# Mutating a nanobody against a bacterial four helix bundle protein

The target, a bacterial four helix bundle protein: MSEDKIIENDIYLLSKEFALRIVNLYRYLTKEYGEYVLSKQLLRSGTSIGANVHEGKNAQSRPDFTTKMNIALKEATETEYWIDLLYEAKFINEQEYLSISNDCERLKAVLIKIVKATKGT

The starting nanobody binder, numbered sequentially along its chain: EVQLVESGGGLVQPGGSLTLSCAASGFTSVPVAMAWYRQAPGKKRELVAGIEIFGTTEYADSVKGRFTISRDNAKNSVYLQMNSLRAEDTAVYYCAASESSYSFSESSFDYWGQGTLVTVSS

Computed backbone of the complex, before any changes:
């Protein structure tokens, strides 16, 4: 199995697992704080990462695949902002923040590698 | 050094209650998932209850309605409240933790405690 195939398999799994973590965080924010505004933004962007990765799985061309991965990367970058804001607003503690923020950074790093590897094809 | 230390096991009569505690230390970040497993003599180790960092839980069918898992992220601890105990609950109970996966499958847990014995006997 090529390194590209292994990386692609990781991104589908990683993005799905991250989306589920985001759903759990959304439930926590709504249930514990009654917070429905920032948490909806987080939910939308955080689950959209995996949705775009999934669309890329069925891409009809390499440029279309790269486009979907770029959109996923953009959503990951937005999700990073919402996680930071929720932490600064004291909705999650530092240990919780580091846990989910590190997952987001890992997902973003993989997406950057995929986009670079497929650009110009 | 990562450590998981269980406490609260002991001898209890059928219908009784116990609370198990697990204190986690040495993690660079709070574990994403924590769980209680148990192993009875001659049997495979099985999931009792799991809880992920934001409070989503899973229970074995055999303990639903009787056991409650909870966690305190600030203290890095997990608890198992066991009510209406039965003879078949007799086992060594293990605390488990994962830093990277919120799955409660046994292979997802890289860190395990030494276990605490719960004996349910009249």
């Amino acid at each position: 199995m090529s390194e590209d195939k292994i990386i692609e398999n990781d991104i589908y799994l990683l993005s799905k697992e991250f989306a589920l973590r985001i759903v759990n965080l959304y439930r926590y924010l709504t249930k514990e704080y009654g917070e429905y505004v920032l948490s909806k933004q987080l939910l939308r962007s955080g689950t959209s990462i995996g949705a775009n990765v999934h669309e890329g799985k069925n891409a009809q061309s390499r440029p279309d695949f790269t486009t979907k991965m770029n959109i996923a990367l953009k959503e990951a970058t937005e999700t990073e902002y919402w996680i930071d804001l929720l932490y600064e607003a004291k909705f999650i503690n530092e240990q919780e923040y580091l846990s989910i923020s590190n997952d987001c950074e890992r997902l973003k790093a993989v997406l950057i590698k995929i986009v670079k590897a497929t650009k110009g094809t | 050094e990562v450590q998981l230390v269980e406490s609260g096991g002991g001898l209890v009569q059928p219908g009784g209650s116990l609370t198990l505690s697990c204190a986690a230390s040495g993690f660079t970040s709070v574990p994403v998932a924590m769980a209680w497993y148990r192993q009875a003599p001659g049997k495979k180790r099985e999931l009792v209850a799991g809880i992920e960092i934001f409070g989503t839980t899973e229970y074995a069918d055999s303990v639903k309605g009787r056991f409650t898992i909870s966690r305190d992220n600030a203290k890095n601890s997990v608890y198992l409240q066991m009510n209406s105990l039965r003879a078949e609950d007799t086992a060594v109970y293990y605390c488990a933790a994962s830093e990277s996966s919120y799955s409660f499958s046994e292979s997802s847990f890289d860190y395990w405690g030494q276990g605490t014995l719960v004996t349910v006997s009249s």

Every structure and binding outcome here is computed rather than measured.

## Asparagine in place of Ile53, leucine in place of Phe54

In CDR2 of the starting binder, our first template, Ile53 rests against target Glu96, and Phe54 against target Asn24, Leu25, Tyr28 and Glu96. Any binding penalty from these two mutations?

Prediction: Yes, a penalty. No reliable binding arrangement emerges. Lost hydrophobic contact is a plausible cause, though either mutation could be responsible.

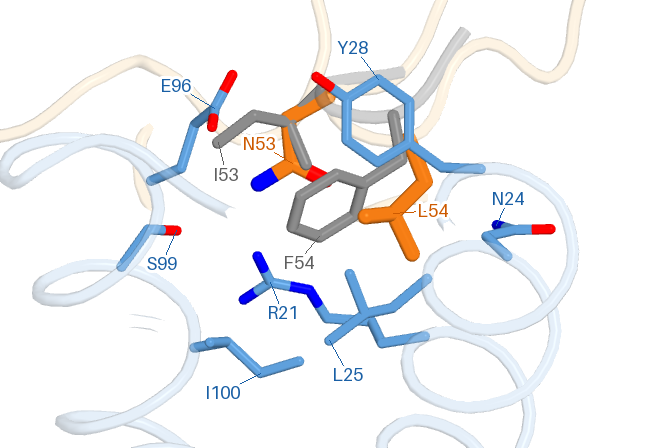
Binder Asn53 and Leu54 (orange, old side chains gray) are overlaid on the template's pose near target Asn24, Tyr28 and Glu96 (blue). The close-ups each come from a single predicted structure, whose polar contacts are dashed; some don't hold up in repeat predictions, and the text doesn't count them.

## Serine in place of Val32, aspartate in place of Thr56

Binder Val32 contacts target Arg21, while binder Thr56 hydrogen-bonds to target Asn24. If the template acquires both mutations, which way does binding move?

Prediction: Downward, most likely. The binder's placement becomes uncertain, perhaps because a nonpolar contact or a hydrogen bond is disturbed.

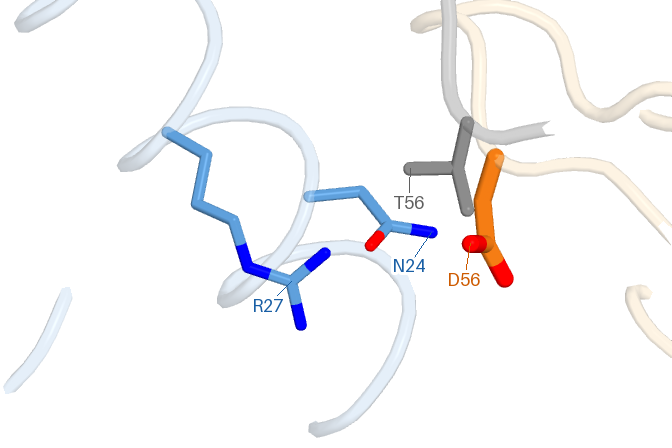
Aspartate in place of binder Thr56 appears with target Asn24 and Arg27.

## Serine in place of Tyr102

Tyr102, in the binder's CDR3, lies against target Glu17, Leu20 and Arg21. Could serine here boost affinity?

Prediction: Yes, a boost is expected, and this candidate becomes the template. Serine only grazes target Glu17, Leu20 and Asn24, and binder Glu52 loses its hydrogen bond to that asparagine. The contacts do not explain the gain; possibly the ring crowds this stretch of helix.

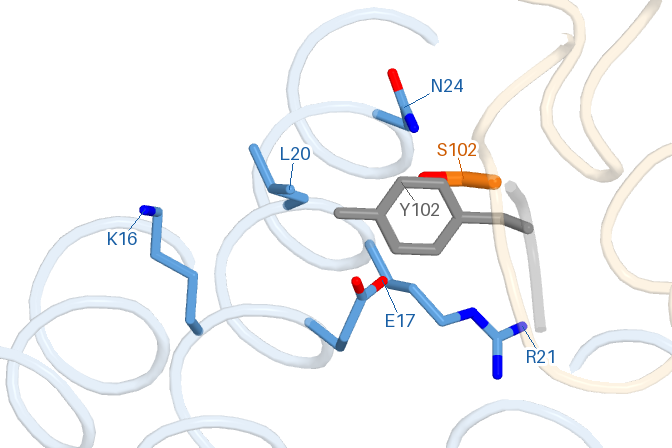
Serine in place of binder Tyr102 appears with target Glu17, Leu20, Arg21 and Asn24.

## Isoleucine in place of Phe54

Binder Phe54 now nestles among target Asn24, Leu25, Tyr28, Glu96 and Ile100. Is isoleucine here bad news for binding?

Prediction: Yes, very bad news. No convincing complex forms. Isoleucine is also hydrophobic, so the site probably needs the reach and flat face of the ring.

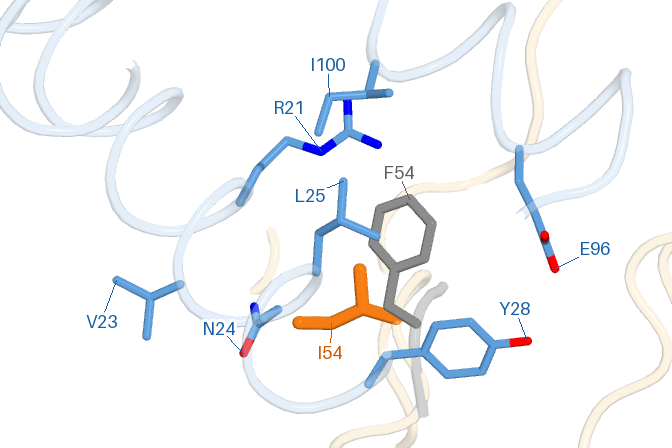
Isoleucine in place of binder Phe54 is overlaid on the template's pose near target Leu25, Tyr28 and Ile100.

## Tyrosine in place of Ile53

Binder Ile53 leans on target Glu96. Does tyrosine here make a better or a worse binder?

Prediction: A far worse binder, with no dependable position on the target. A broad, rigid ring may fit poorly against this helix.

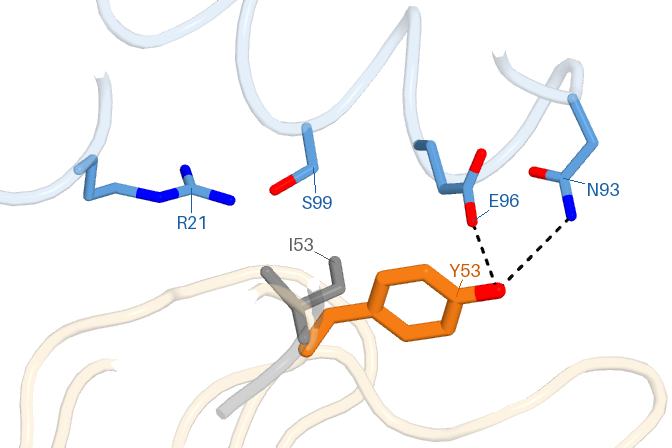
Tyrosine in place of binder Ile53 is shown with target Glu96 and Ser99.

## Isoleucine in place of Phe54, lysine in place of Ser100, glutamate in place of Ser102

Binder Phe54 occupies the patch around target Tyr28. Both binder serines brush target Glu17, and Ser102 also skims target Leu20 and Asn24. What do these mutations mean for target engagement?

Prediction: Probably much weaker engagement. The complex is uncertain. Isoleucine alone already brings a large predicted loss, so we learn little about the two charges.

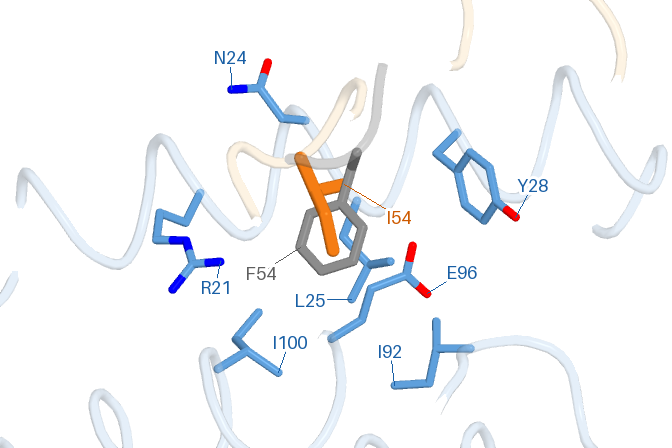
Isoleucine in place of binder Phe54 is shown with target Leu25, Tyr28 and Ile100.

## Glycine in place of Ser100, phenylalanine in place of Ser102

Both binder serines touch the target lightly around its Glu17. Any binding penalty from this pair?

Prediction: Yes, a heavy one, and the binder finds no clear seat. A ring at binder position 102 again accompanies the poorer result, suggesting crowding, although glycine could also loosen the loop.

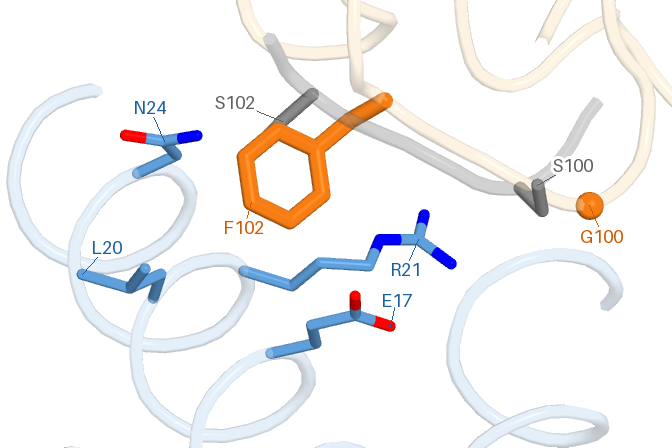
The binder's new Gly100 and Phe102 appear with target Glu17, Leu20 and Arg21.

## Leucine in place of Glu52, tyrosine in place of Ile53 and of Ser101

Binder Glu52 and Ile53 contact target Asn24 and Glu96 respectively, and binder Ser101 grazes target Glu17. Suppose the template takes all three mutations: where does binding go?

Prediction: Sharply downward, most likely. No trustworthy arrangement results. Tyrosine at binder position 53, unfavorable alone, could account for this.

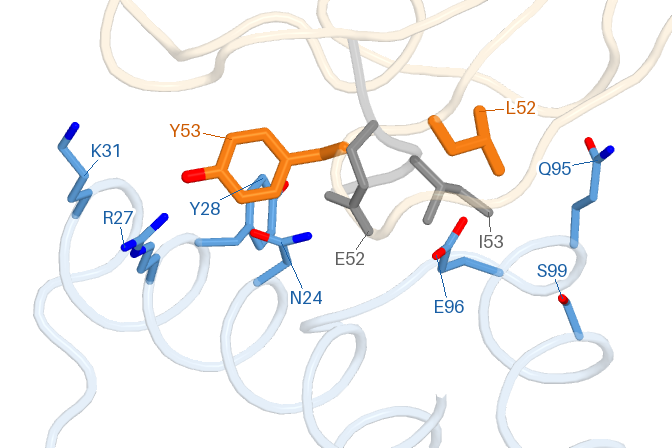
The binder's new Leu52 and Tyr53 appear with target Asn24, Tyr28 and Glu96.

## Arginine in place of Glu52

Binder Glu52 sits against target Asn24. Could arginine here raise affinity?

Prediction: No, expected affinity falls steeply, and the docking is unreliable. The target helix carries Arg21 and Arg27, so a longer, positive side chain may be repelled or simply not fit.

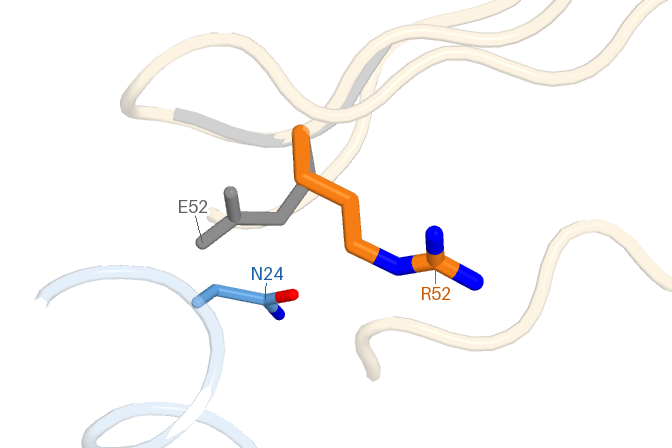
Arginine in place of binder Glu52 is overlaid on the template's pose near target Asn24.

## Phenylalanine in place of Glu52, arginine in place of Ser100, aspartate in place of Ser108

In the binder, Glu52 meets target Asn24, Ser100 skims target Glu17, and Ser108 has no lasting target contact. May I ask whether this trio is bad news for binding?

Prediction: Yes, it is bad news. Neither the phenylalanine nor the aspartate holds a target contact, and the arginine lies near target Arg106. Lost packing and charge repulsion may both contribute.

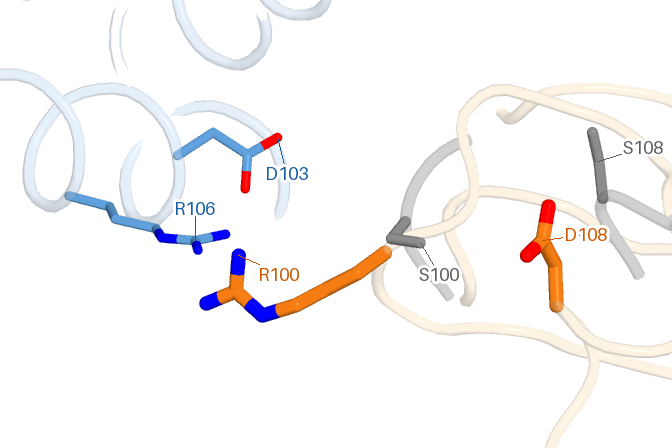
The binder's new Arg100 and Asp108 appear with target Asp103 and Arg106.

## Threonine in place of Ser100

Binder Ser100 only just reaches target Glu17. Would you call the threonine candidate a better or a worse binder?

Prediction: Neither; it stays comparable, and the template keeps serine. Threonine touches target Glu17 just as lightly, so its extra methyl group seems to matter little.

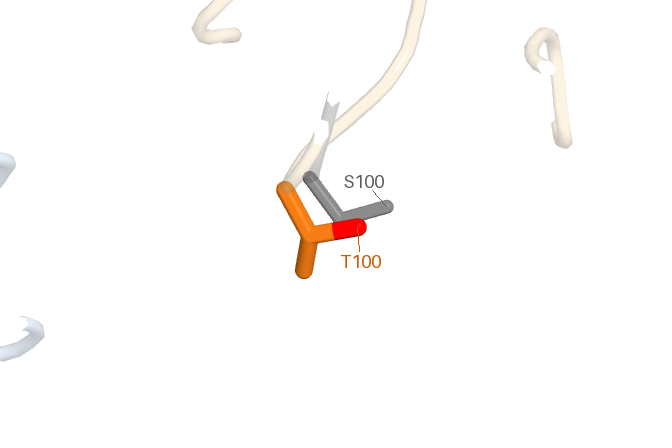
Threonine in place of binder Ser100 has no target residue close enough to draw.

## Methionine in place of Ile53, alanine in place of Ser100, arginine in place of Ser103

In the binder, Ile53 contacts target Glu96, Ser100 brushes target Glu17, and Ser103 has no consistent target partner. What consequence do you expect for engagement?

Prediction: Probably stronger engagement, and all three mutations enter the template. Methionine reaches target Ser99 as well as Glu96, alanine makes no steady contact, and arginine lies against target Glu17 in a salt bridge. Flexible packing and charge pairing could both help, but neither is tested alone.

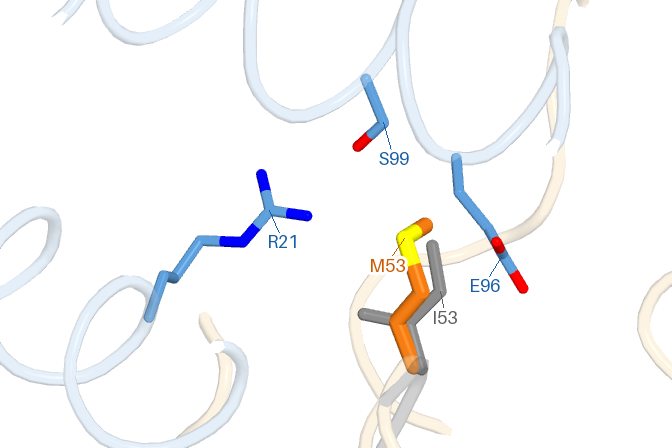
Methionine in place of binder Ile53 appears with target Arg21, Glu96 and Ser99.

## Phenylalanine in place of Ser29, serine in place of Ala100

Ser29, in the binder's CDR1, grazes target Gln95 and Ser99, while binder Ala100 lacks a stable target contact. Any binding penalty here?

Prediction: None; it is a bonus, and this candidate becomes the template. Phenylalanine covers target Leu98, Ser99 and Asn102, the restored serine brushes target Glu17, and binder Thr56 gains a hydrogen bond to target Arg27. The ring plausibly buries more helix surface, though the two mutations' effects cannot be separated.

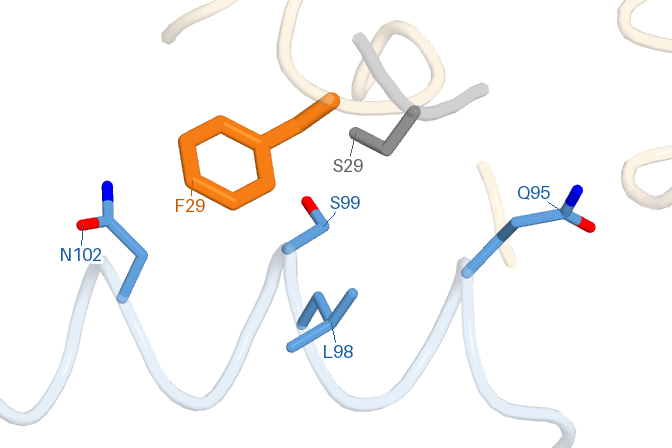
Phenylalanine in place of binder Ser29 appears with target Gln95, Leu98, Ser99 and Asn102.

## Threonine in place of Asp110

Asp110, in the binder's CDR3, makes no persistent target contact. If the template acquires threonine here, which way does binding move?

Prediction: Probably nowhere, and the template keeps aspartate. Binder Thr110, Ser98 and Ser100 gain hydrogen bonds to target Asp4, as does binder Ser107 to target Glu3, while binder Thr56 loses its bond to target Arg27. Bonds near the target's chain end may merely replace bonds to water.

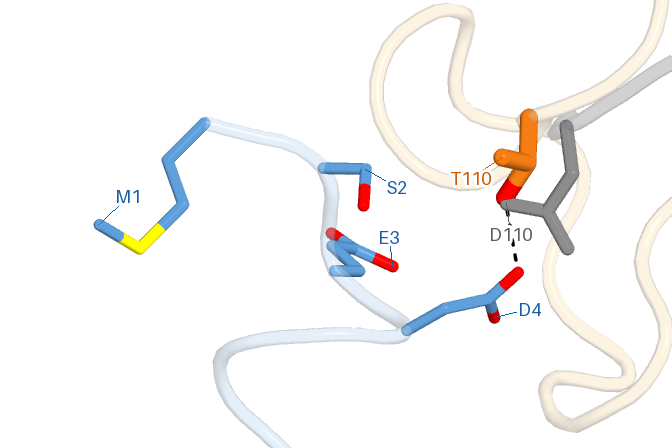
Threonine in place of binder Asp110 is shown with target Glu3 and Asp4.

## Tyrosine in place of Met53, leucine in place of Ser107

Binder Met53 lies along target Glu96 and Ser99, and binder Ser107 has no regular target partner. Could these mutations boost affinity?

Prediction: No, modelled affinity drops greatly. Leucine finds no steady partner. Tyrosine keeps methionine's contacts and hydrogen-bonds to the backbone of target Gln95, but the binder shifts: its Phe29 loses target Leu98 and Ser99, and its Val30 loses target Gln95. The rigid ring may be accommodated at CDR1's expense.

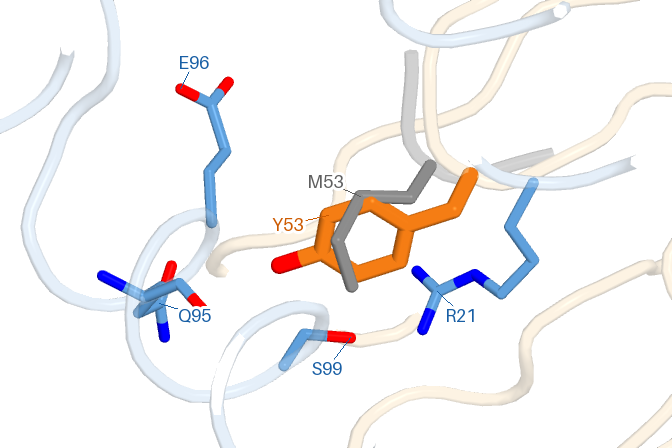
Tyrosine in place of binder Met53 is shown with target Gln95, Glu96 and Ser99.

## Asparagine in place of Glu52, arginine in place of Ser100

Binder Glu52 rests on target Asn24, and binder Ser100 lightly touches target Glu17. Is this pair bad news for binding?

Prediction: Yes, very bad news, with no credible complex to inspect. Both positions also change in an earlier losing candidate, so losing glutamate, adding arginine or both may be responsible.

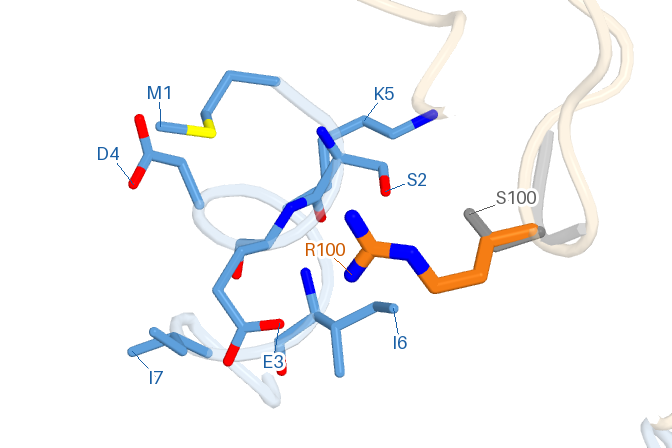
Arginine in place of binder Ser100 is overlaid on the template's pose near target Glu3, Asp4 and Lys5.

## What this target wants from a binder

The best candidate overall: EVQLVESGGGLVQPGGSLTLSCAASGFTFVPVAMAWYRQAPGKKRELVAGIEMFGTTEYADSVKGRFTISRDNAKNSVYLQMNSLRAEDTAVYYCAASESSSRFSESSFDYWGQGTLVTVSS

It differs from the start by Phe29, Met53, Ser102 and Arg103, and is predicted to bind far better, through a confidently modelled interface.

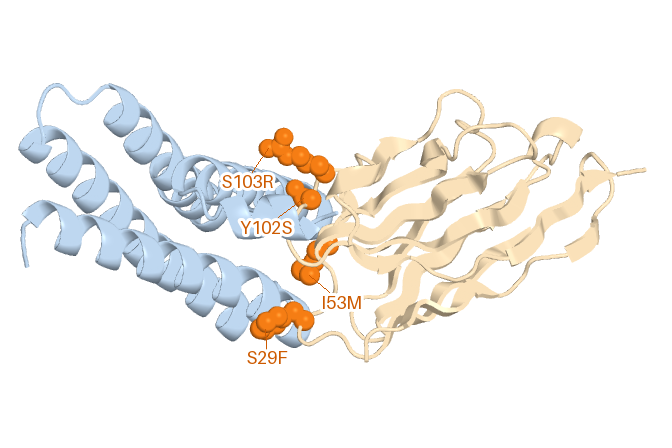
The final complex shows the target in pale blue, the binder in pale orange and the side chains that differ from the start as orange spheres.

The predictions favor well-fitted hydrophobic side chains against the target's helices. Binder Phe54 has the clearest support, spanning target Asn24, Leu25, Tyr28, Glu96 and Ile100. Flexible Met53 and aromatic Phe29 extend the binder's packing along the target from Glu96 to Asn102, though each arrives alongside other mutations. Binder Val30 and Val32 rest on target Gln95 and Arg21 respectively.

Polar partners complete the modelled interface. Target Glu17 takes a salt bridge from binder Arg103 and a hydrogen bond from binder Ser101. Binder Thr56 hydrogen-bonds to target Asn24 and Arg27, and the binder's framework Asn73 to target Glu96. The predictions also favor keeping binder Glu52 against target Asn24, and small side chains such as serine at binder positions 100 and 102.

In the binder, they disfavor isoleucine at 54, tyrosine at 53 or 102, arginine at 52 and, less certainly, a positive charge at 100. Extra hydrogen bonds near the target's N-terminus bring no predicted net gain.